# Fitting a nanobody to a ParE-like toxin

How can one binder satisfy a surface where oily side chains sit among charged ones? Covering the oily groups is generally favorable, but burying a charge without a partner is costly. This site on a bacterial ParE-like toxin domain-containing protein poses that problem for a nanobody.

Target sequence: MIGKTHRRFWKAFEKLPVPIQNLAREKYALWKRDPFHPSLRFEERRNGICVVRIGTGYRAIGSREGDIIVWFWIGTHEEYNRFRF

Starting nanobody: EVQLVESGGGVVQPGGSLRLSCAASGFTSDISIWKWYRQAAGIERELIASILDDDITYYADSVKGRFTISRDNSENTMYLQMNSLRAEDTGLYYCVKKVILAISGGPYTSPFHWGQGTLVTVSS

All structures and outcomes here are a model's predictions, plausible but untested by experiment.

Each step compares a variant with the working design, the best so far, and changes carry forward only where stated. Changed residues belong to the nanobody, whose binding loops are CDR1, CDR2 and CDR3. Numbering runs sequentially along each chain.

## Step 1: P107D + T109I

Q: In CDR3, P107 rests on target F83 and F85, and T109 on target R84. What do aspartate and isoleucine do here?

A: Predicted affinity rises sharply, and both changes stay. I109 packs against target I49, F83 and F85, D107 retains F83, and both make backbone hydrogen bonds with R84. The added hydrophobic burial may explain the gain, though neither change is isolated.

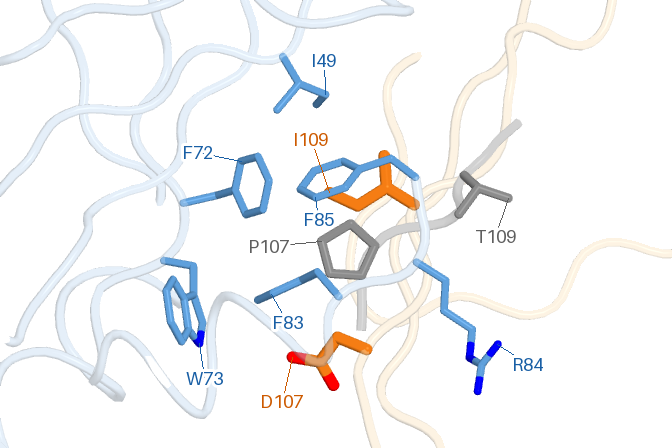
P107D + T109I near target I49, F83, R84 and F85, with the old binder overlaid on the new pose (old side chains gray, new orange, target blue). Only one of the repeated predictions is pictured each time, with dashes for its possible hydrogen bonds; the text follows the consensus of the predictions, so the two can differ.

## Step 2: K35Y + D54E + D107T

Q: K35 in CDR1 forms a salt bridge with target E65. D54 in CDR2 touches target H6 and bonds to R7's backbone, while D107 meets F83 and R84. How does replacing all three fare?

A: The variant ranks far lower, with no reliable pose. Tyrosine cannot form a salt bridge, which is one possible cause.

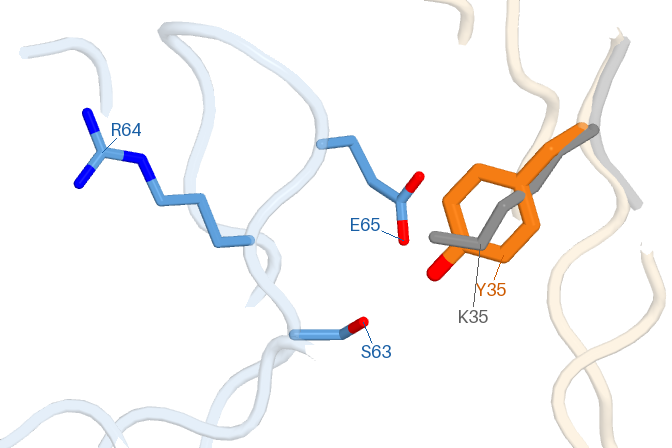
K35Y near target E65, overlaid on the earlier pose.

## Step 3: I56Y + I100V + I109E

Q: I56 in CDR2 touches target K4 and V70. In CDR3, I100 covers target F72, and I109 covers I49, F83 and F85. What follows from exchanging these isoleucines?

A: Binding is much less likely, by the model, which cannot place the nanobody confidently. Glutamate probably suits those oily neighbors poorly.

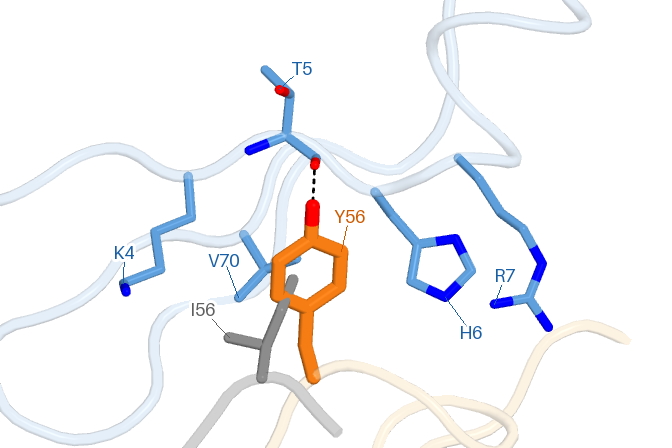
I56Y beside target K4 and V70.

## Step 4: K35Y + I109V

Q: K35 pairs with target E65, and I109 lies against I49, F83 and F85. What about tyrosine and valine?

A: Predicted affinity falls steeply. No dependable pose emerges, so blaming the lost charge is only an inference.

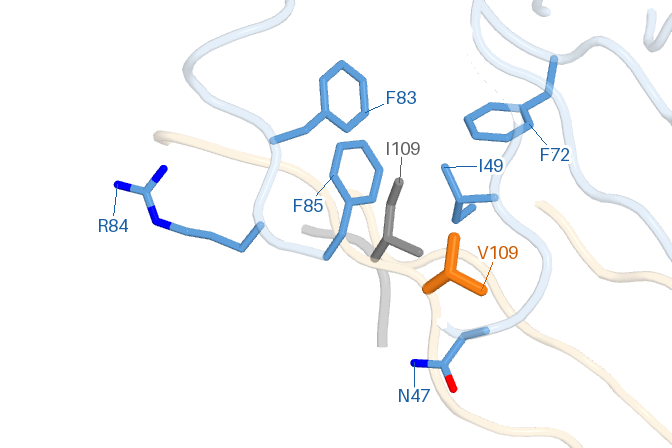
I109V near target I49, F83 and F85.

## Step 5: I31E + D54Y

Q: I31 in CDR1 touches target H6, R8 and F72, and D54 meets H6 and R7. How do glutamate and tyrosine compare?

A: They rank far lower. E31 gains a salt bridge to target R8 but leaves H6 and F72, and Y54 finds no steady partner. The new charge pair apparently cannot repay those losses.

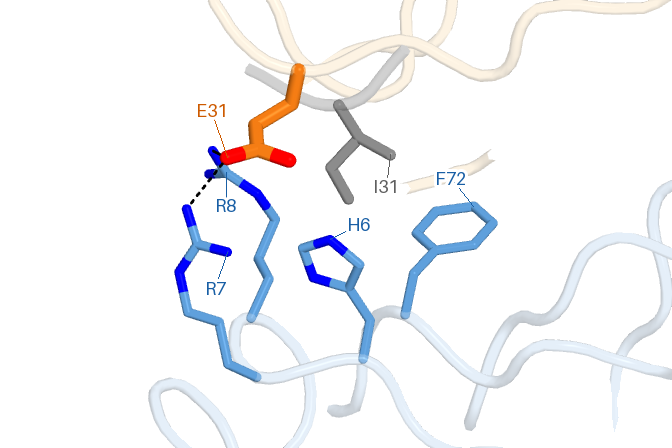
I31E among target H6, R8 and F72.

## Step 6: D54L + F112Y

Q: D54 bonds to the backbone of target R7, and F112 in CDR3 leans on target N47. What happens with leucine and tyrosine?

A: The pair is predicted to destabilize the complex greatly, leaving its geometry uncertain. Leucine's side chain cannot hydrogen-bond, which may contribute.

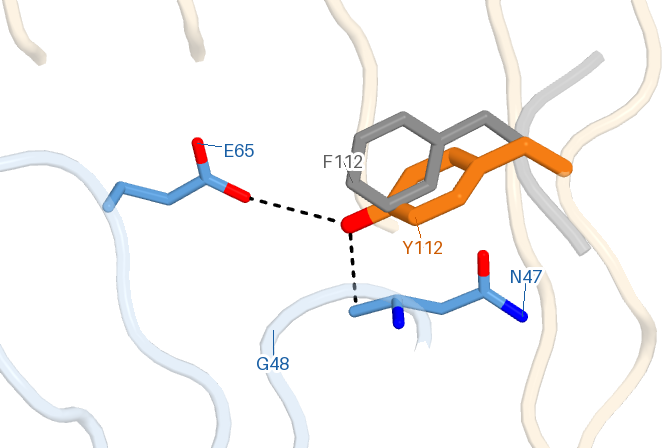
F112Y near target N47 and E65.

## Step 7: I56N + D107L + P111S

Q: I56 touches target K4 and V70, D107 meets F83 and R84, and CDR3's P111 grazes N47. Where does this combination rank?

A: Lower. N56 loses target V70, L107 lies along R82 to R84 without the backbone bond, and S111 has no lasting contact. Any of these could matter.

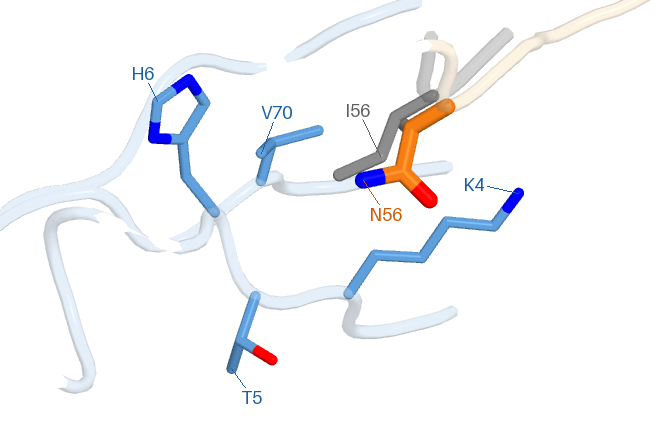
I56N beside target K4 and V70.

## Step 8: S50M + D107T

Q: S50 in CDR2 hydrogen-bonds to target E65, and D107 meets F83 and R84. What do methionine and threonine bring?

A: Predicted affinity rises, and both are kept. The pose shifts, with M50 against target E65 and I68, and T107 against F83 and F85. Added nonpolar contact plausibly outweighs the lost hydrogen bonds.

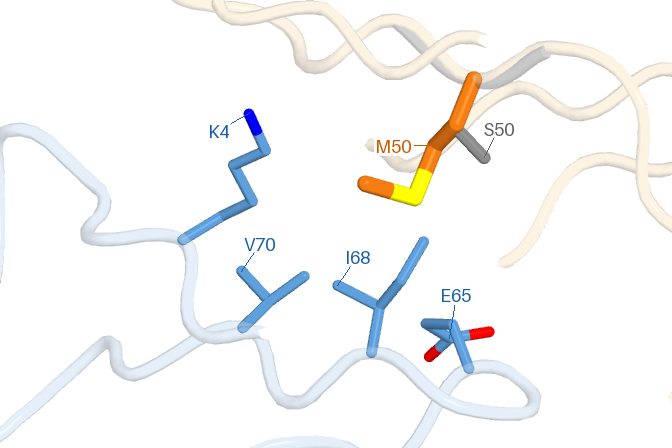
S50M near target E65 and I68, with the old binder overlaid on the new pose.

## Step 9: L52I + G106W

Q: L52 in CDR2 contacts target H6 and V70, while G106 in CDR3 skims R82 to R84. How do isoleucine and tryptophan fare?

A: The variant ranks far lower. W106 reaches target R84, but binder I52, D53 and D54 lose their packing against H6, and D54 its bond to R7. Either altered branching or added bulk could be displacing CDR2.

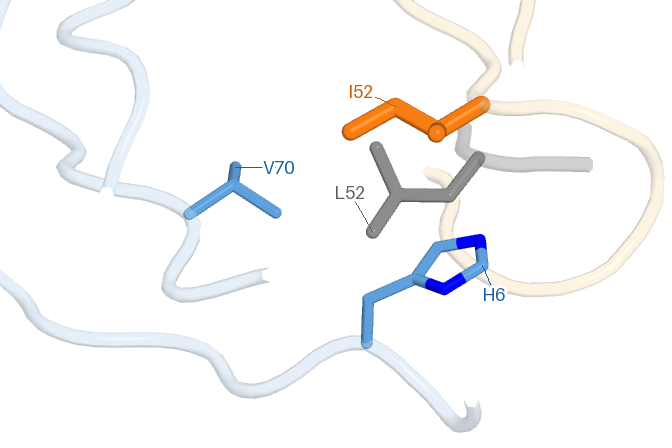
L52I beside target H6 and V70.

## Step 10: Y58F

Q: Y58 in CDR2 lies against target I2 and I68. What does removing its hydroxyl do?

A: Predicted affinity falls. F58 retains only I68. The hydroxyl may help seat the ring, although it showed no hydrogen bond to the target.

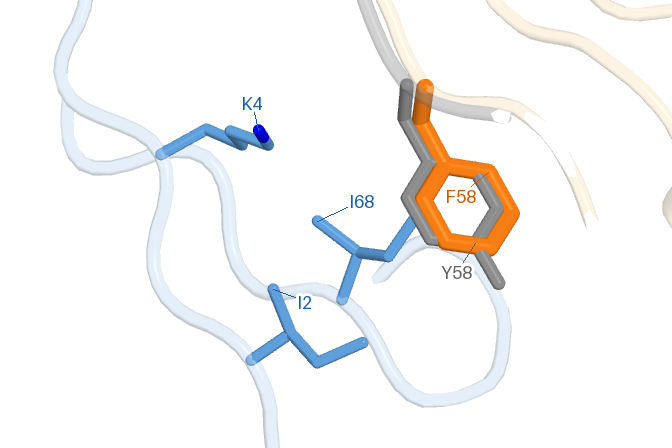
Y58F near target I2 and I68.

## Step 11: G105A + T107N

Q: In CDR3, G105's backbone bonds to target R84, and T107 touches F83 and F85. What if they become alanine and asparagine?

A: Binding is less likely, by the model. A105 loses the bond and N107 loses target F85. Glycine's flexibility and a less polar residue at 107 may both suit this loop.

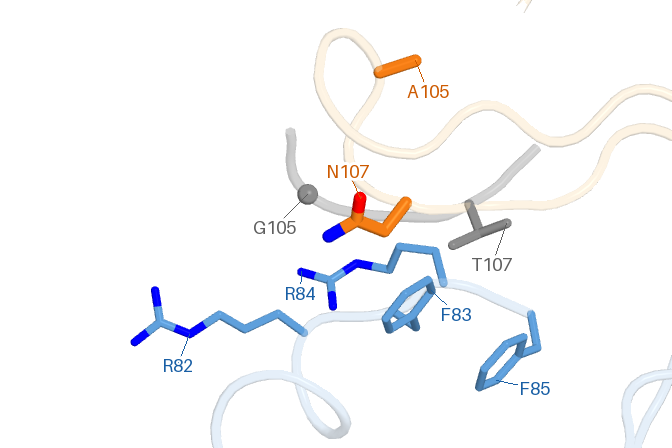
G105A + T107N along target R82 to F85.

## Step 12: K35R + G106E

Q: K35 pairs with target E65, and G106 brushes R82 to R84. How do arginine and glutamate compare?

A: They rank lower. R35 still touches target E65, but the salt bridges from binder positions 35 and 98 vanish, and E106 only grazes R82. Positive charge alone seems insufficient at 35.

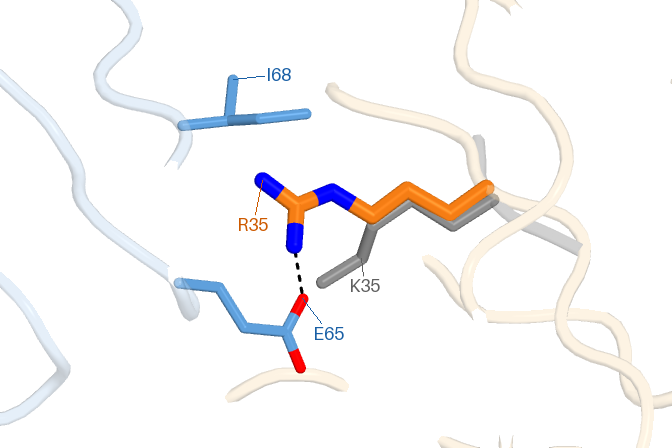
K35R beside target E65 and I68.

## Step 13: D30E + D54Y

Q: D30 in CDR1 holds target R8 through packing, a salt bridge and a backbone bond. D54 meets target H6 and R7. What do larger side chains do?

A: Predicted affinity drops sharply. E30 keeps only the salt bridge, and Y54 bonds to R7 but leaves H6. Short aspartates probably fit this stretch more closely.

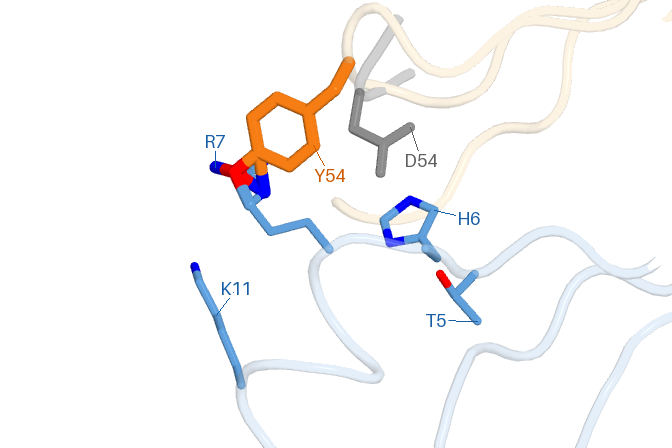
D54Y near target H6 and R7.

## Step 14: K98R + A102I + F112N

Q: In CDR3, K98 bonds to target N47, S63 and E65, A102 grazes F83, and F112 now lacks a steady partner. What does changing all three do?

A: It is predicted to stabilize the complex, and all three carry forward. R98 loses target S63 but keeps the other bonds and packs against E65. I102 reaches R8, N112 brushes E65, and binder T107 and I109 gain target F72. Fuller packing is a plausible shared cause.

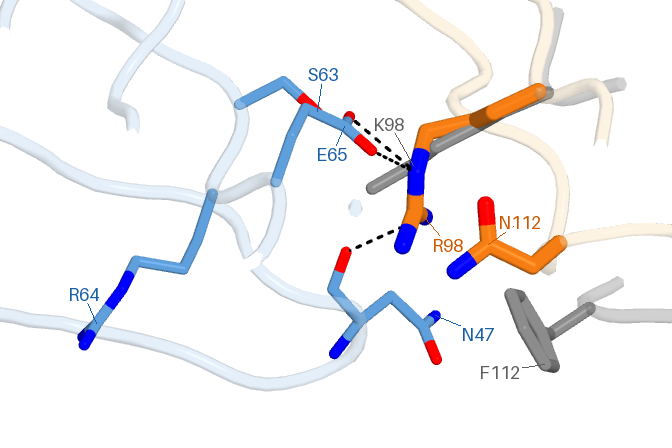
K98R + F112N near target N47, S63 and E65.

## Step 15: T107P

Q: T107 touches target F72 and F83. How does the original proline fare in this setting?

A: It ranks higher and joins the working design. P107 contacts target F72, F83 and F85, and binder I102 gains F72. Proline's nonpolar ring likely suits the aromatic cluster and may steady the loop.

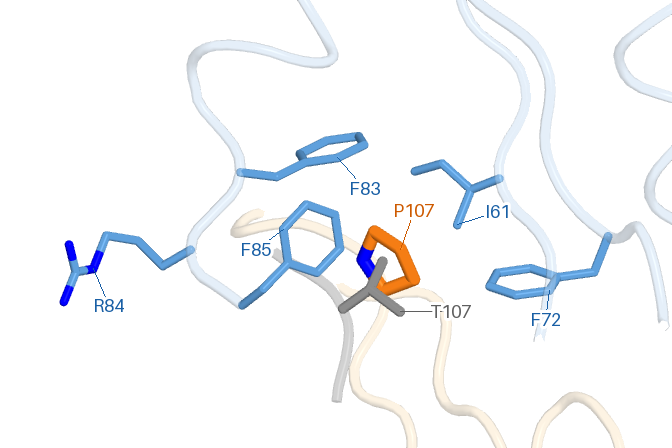
T107P among target F72, F83 and F85.

## Step 16: K35Y + I102T + P107T

Q: K35 pairs with target E65, I102 touches F72, and P107 meets F72, F83 and F85. What do three hydroxyl-bearing replacements do?

A: Predicted affinity falls. Y35 touches E65 without a salt bridge, and both threonines lose F72. New hydrogen bonds, including binder Y37 to target E65, apparently compensate only partly.

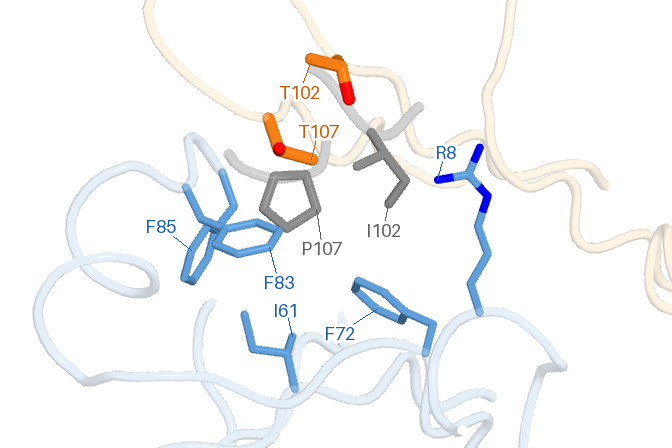
I102T + P107T near target F72, F83 and F85.

## Step 17: I109V

Q: I109 now contacts target I49, S63 and F72. What does trimming one carbon do?

A: The ranking is essentially unchanged, so I109 stays. V109 loses S63 but keeps both hydrophobic partners, which seems sufficient. This points toward K35Y as the problem in step 4, though the surrounding design differed.

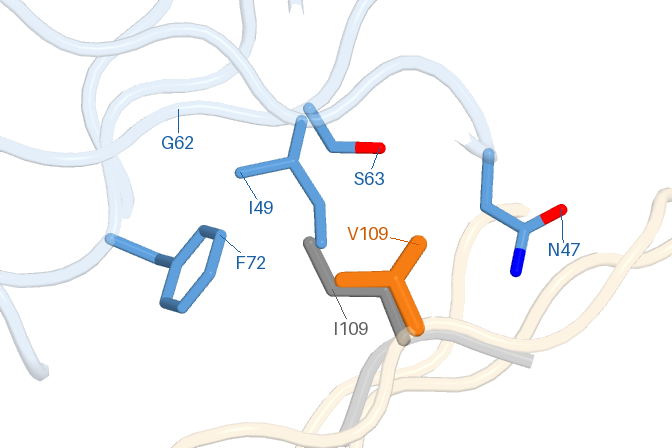
I109V beside target I49, S63 and F72.

## Step 18: I31W + R98T

Q: I31 touches target H6, R8 and F72, while R98 bonds to N47 and E65. What about tryptophan and threonine?

A: The model finds binding much less likely. W31 keeps those neighbors and adds V70, but T98 loses both bonds. The short, neutral threonine is the likelier cause, although tryptophan's bulk may contribute.

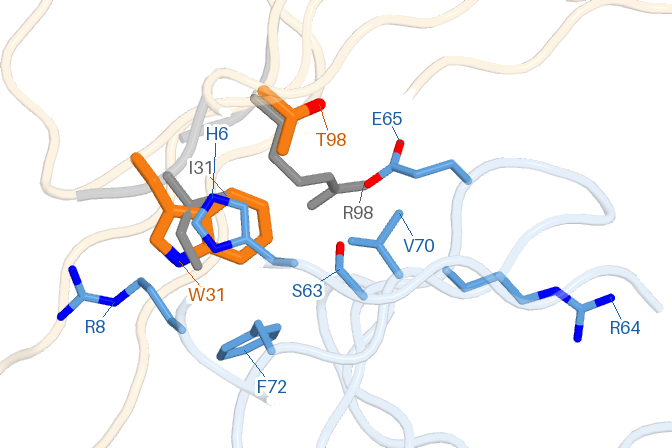
I31W + R98T near target H6, R8, E65 and F72.

## Step 19: D54N + T57Y + Y58F

Q: In CDR2, D54 meets target H6 and R7, T57's backbone bonds to K4, and Y58 touches I2 and I68. Where does this variant rank?

A: It ranks lower. Y57 and F58 preserve their contacts, while N54 disengages. Losing the negative charge near target R7 may matter, but Y58F was also unfavorable alone.

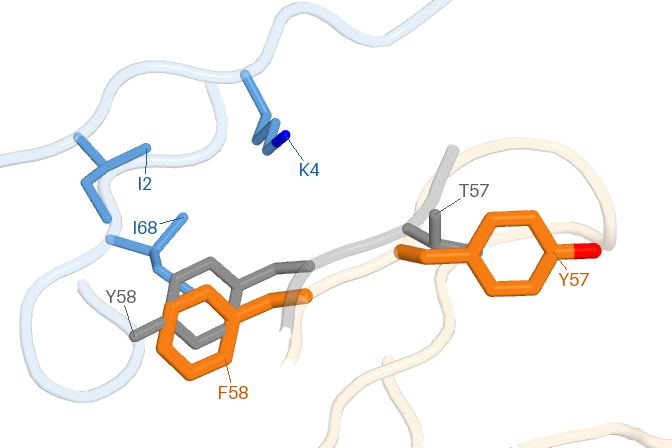
T57Y + Y58F near target I2, K4 and I68.

## What this target wants

The best design overall comes from step 15 and ranks far above the start. It carries S50M + K98R + A102I + T109I + F112N, with proline restored at 107.

Final nanobody: EVQLVESGGGVVQPGGSLRLSCAASGFTSDISIWKWYRQAAGIERELIAMILDDDITYYADSVKGRFTISRDNSENTMYLQMNSLRAEDTGLYYCVKRVILIISGGPYISPNHWGQGTLVTVSS

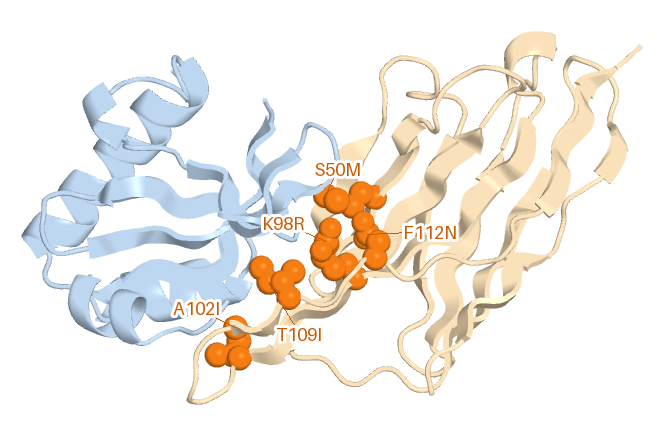
The final complex, with the target pale blue, the binder pale orange and side chains that differ from the start as orange spheres.

The predictions favor nonpolar CDR3 residues over target I49, F72, F83 and F85: I100, I102, P107, and isoleucine or valine at 109. They also favor binder K35 and R98 pairing with target E65, and aspartates at 30, 53 and 54 along target H6 to R8. Binder I31, M50, L52, I56 and Y58 supply the surrounding packing.

By the same predictions, avoid replacing D54 or K35, removing the charge at 98 or the hydroxyl at 58, and putting polar groups against the aromatic cluster. Only T107P, Y58F and I109V were tried alone, so the other preferences are less certain.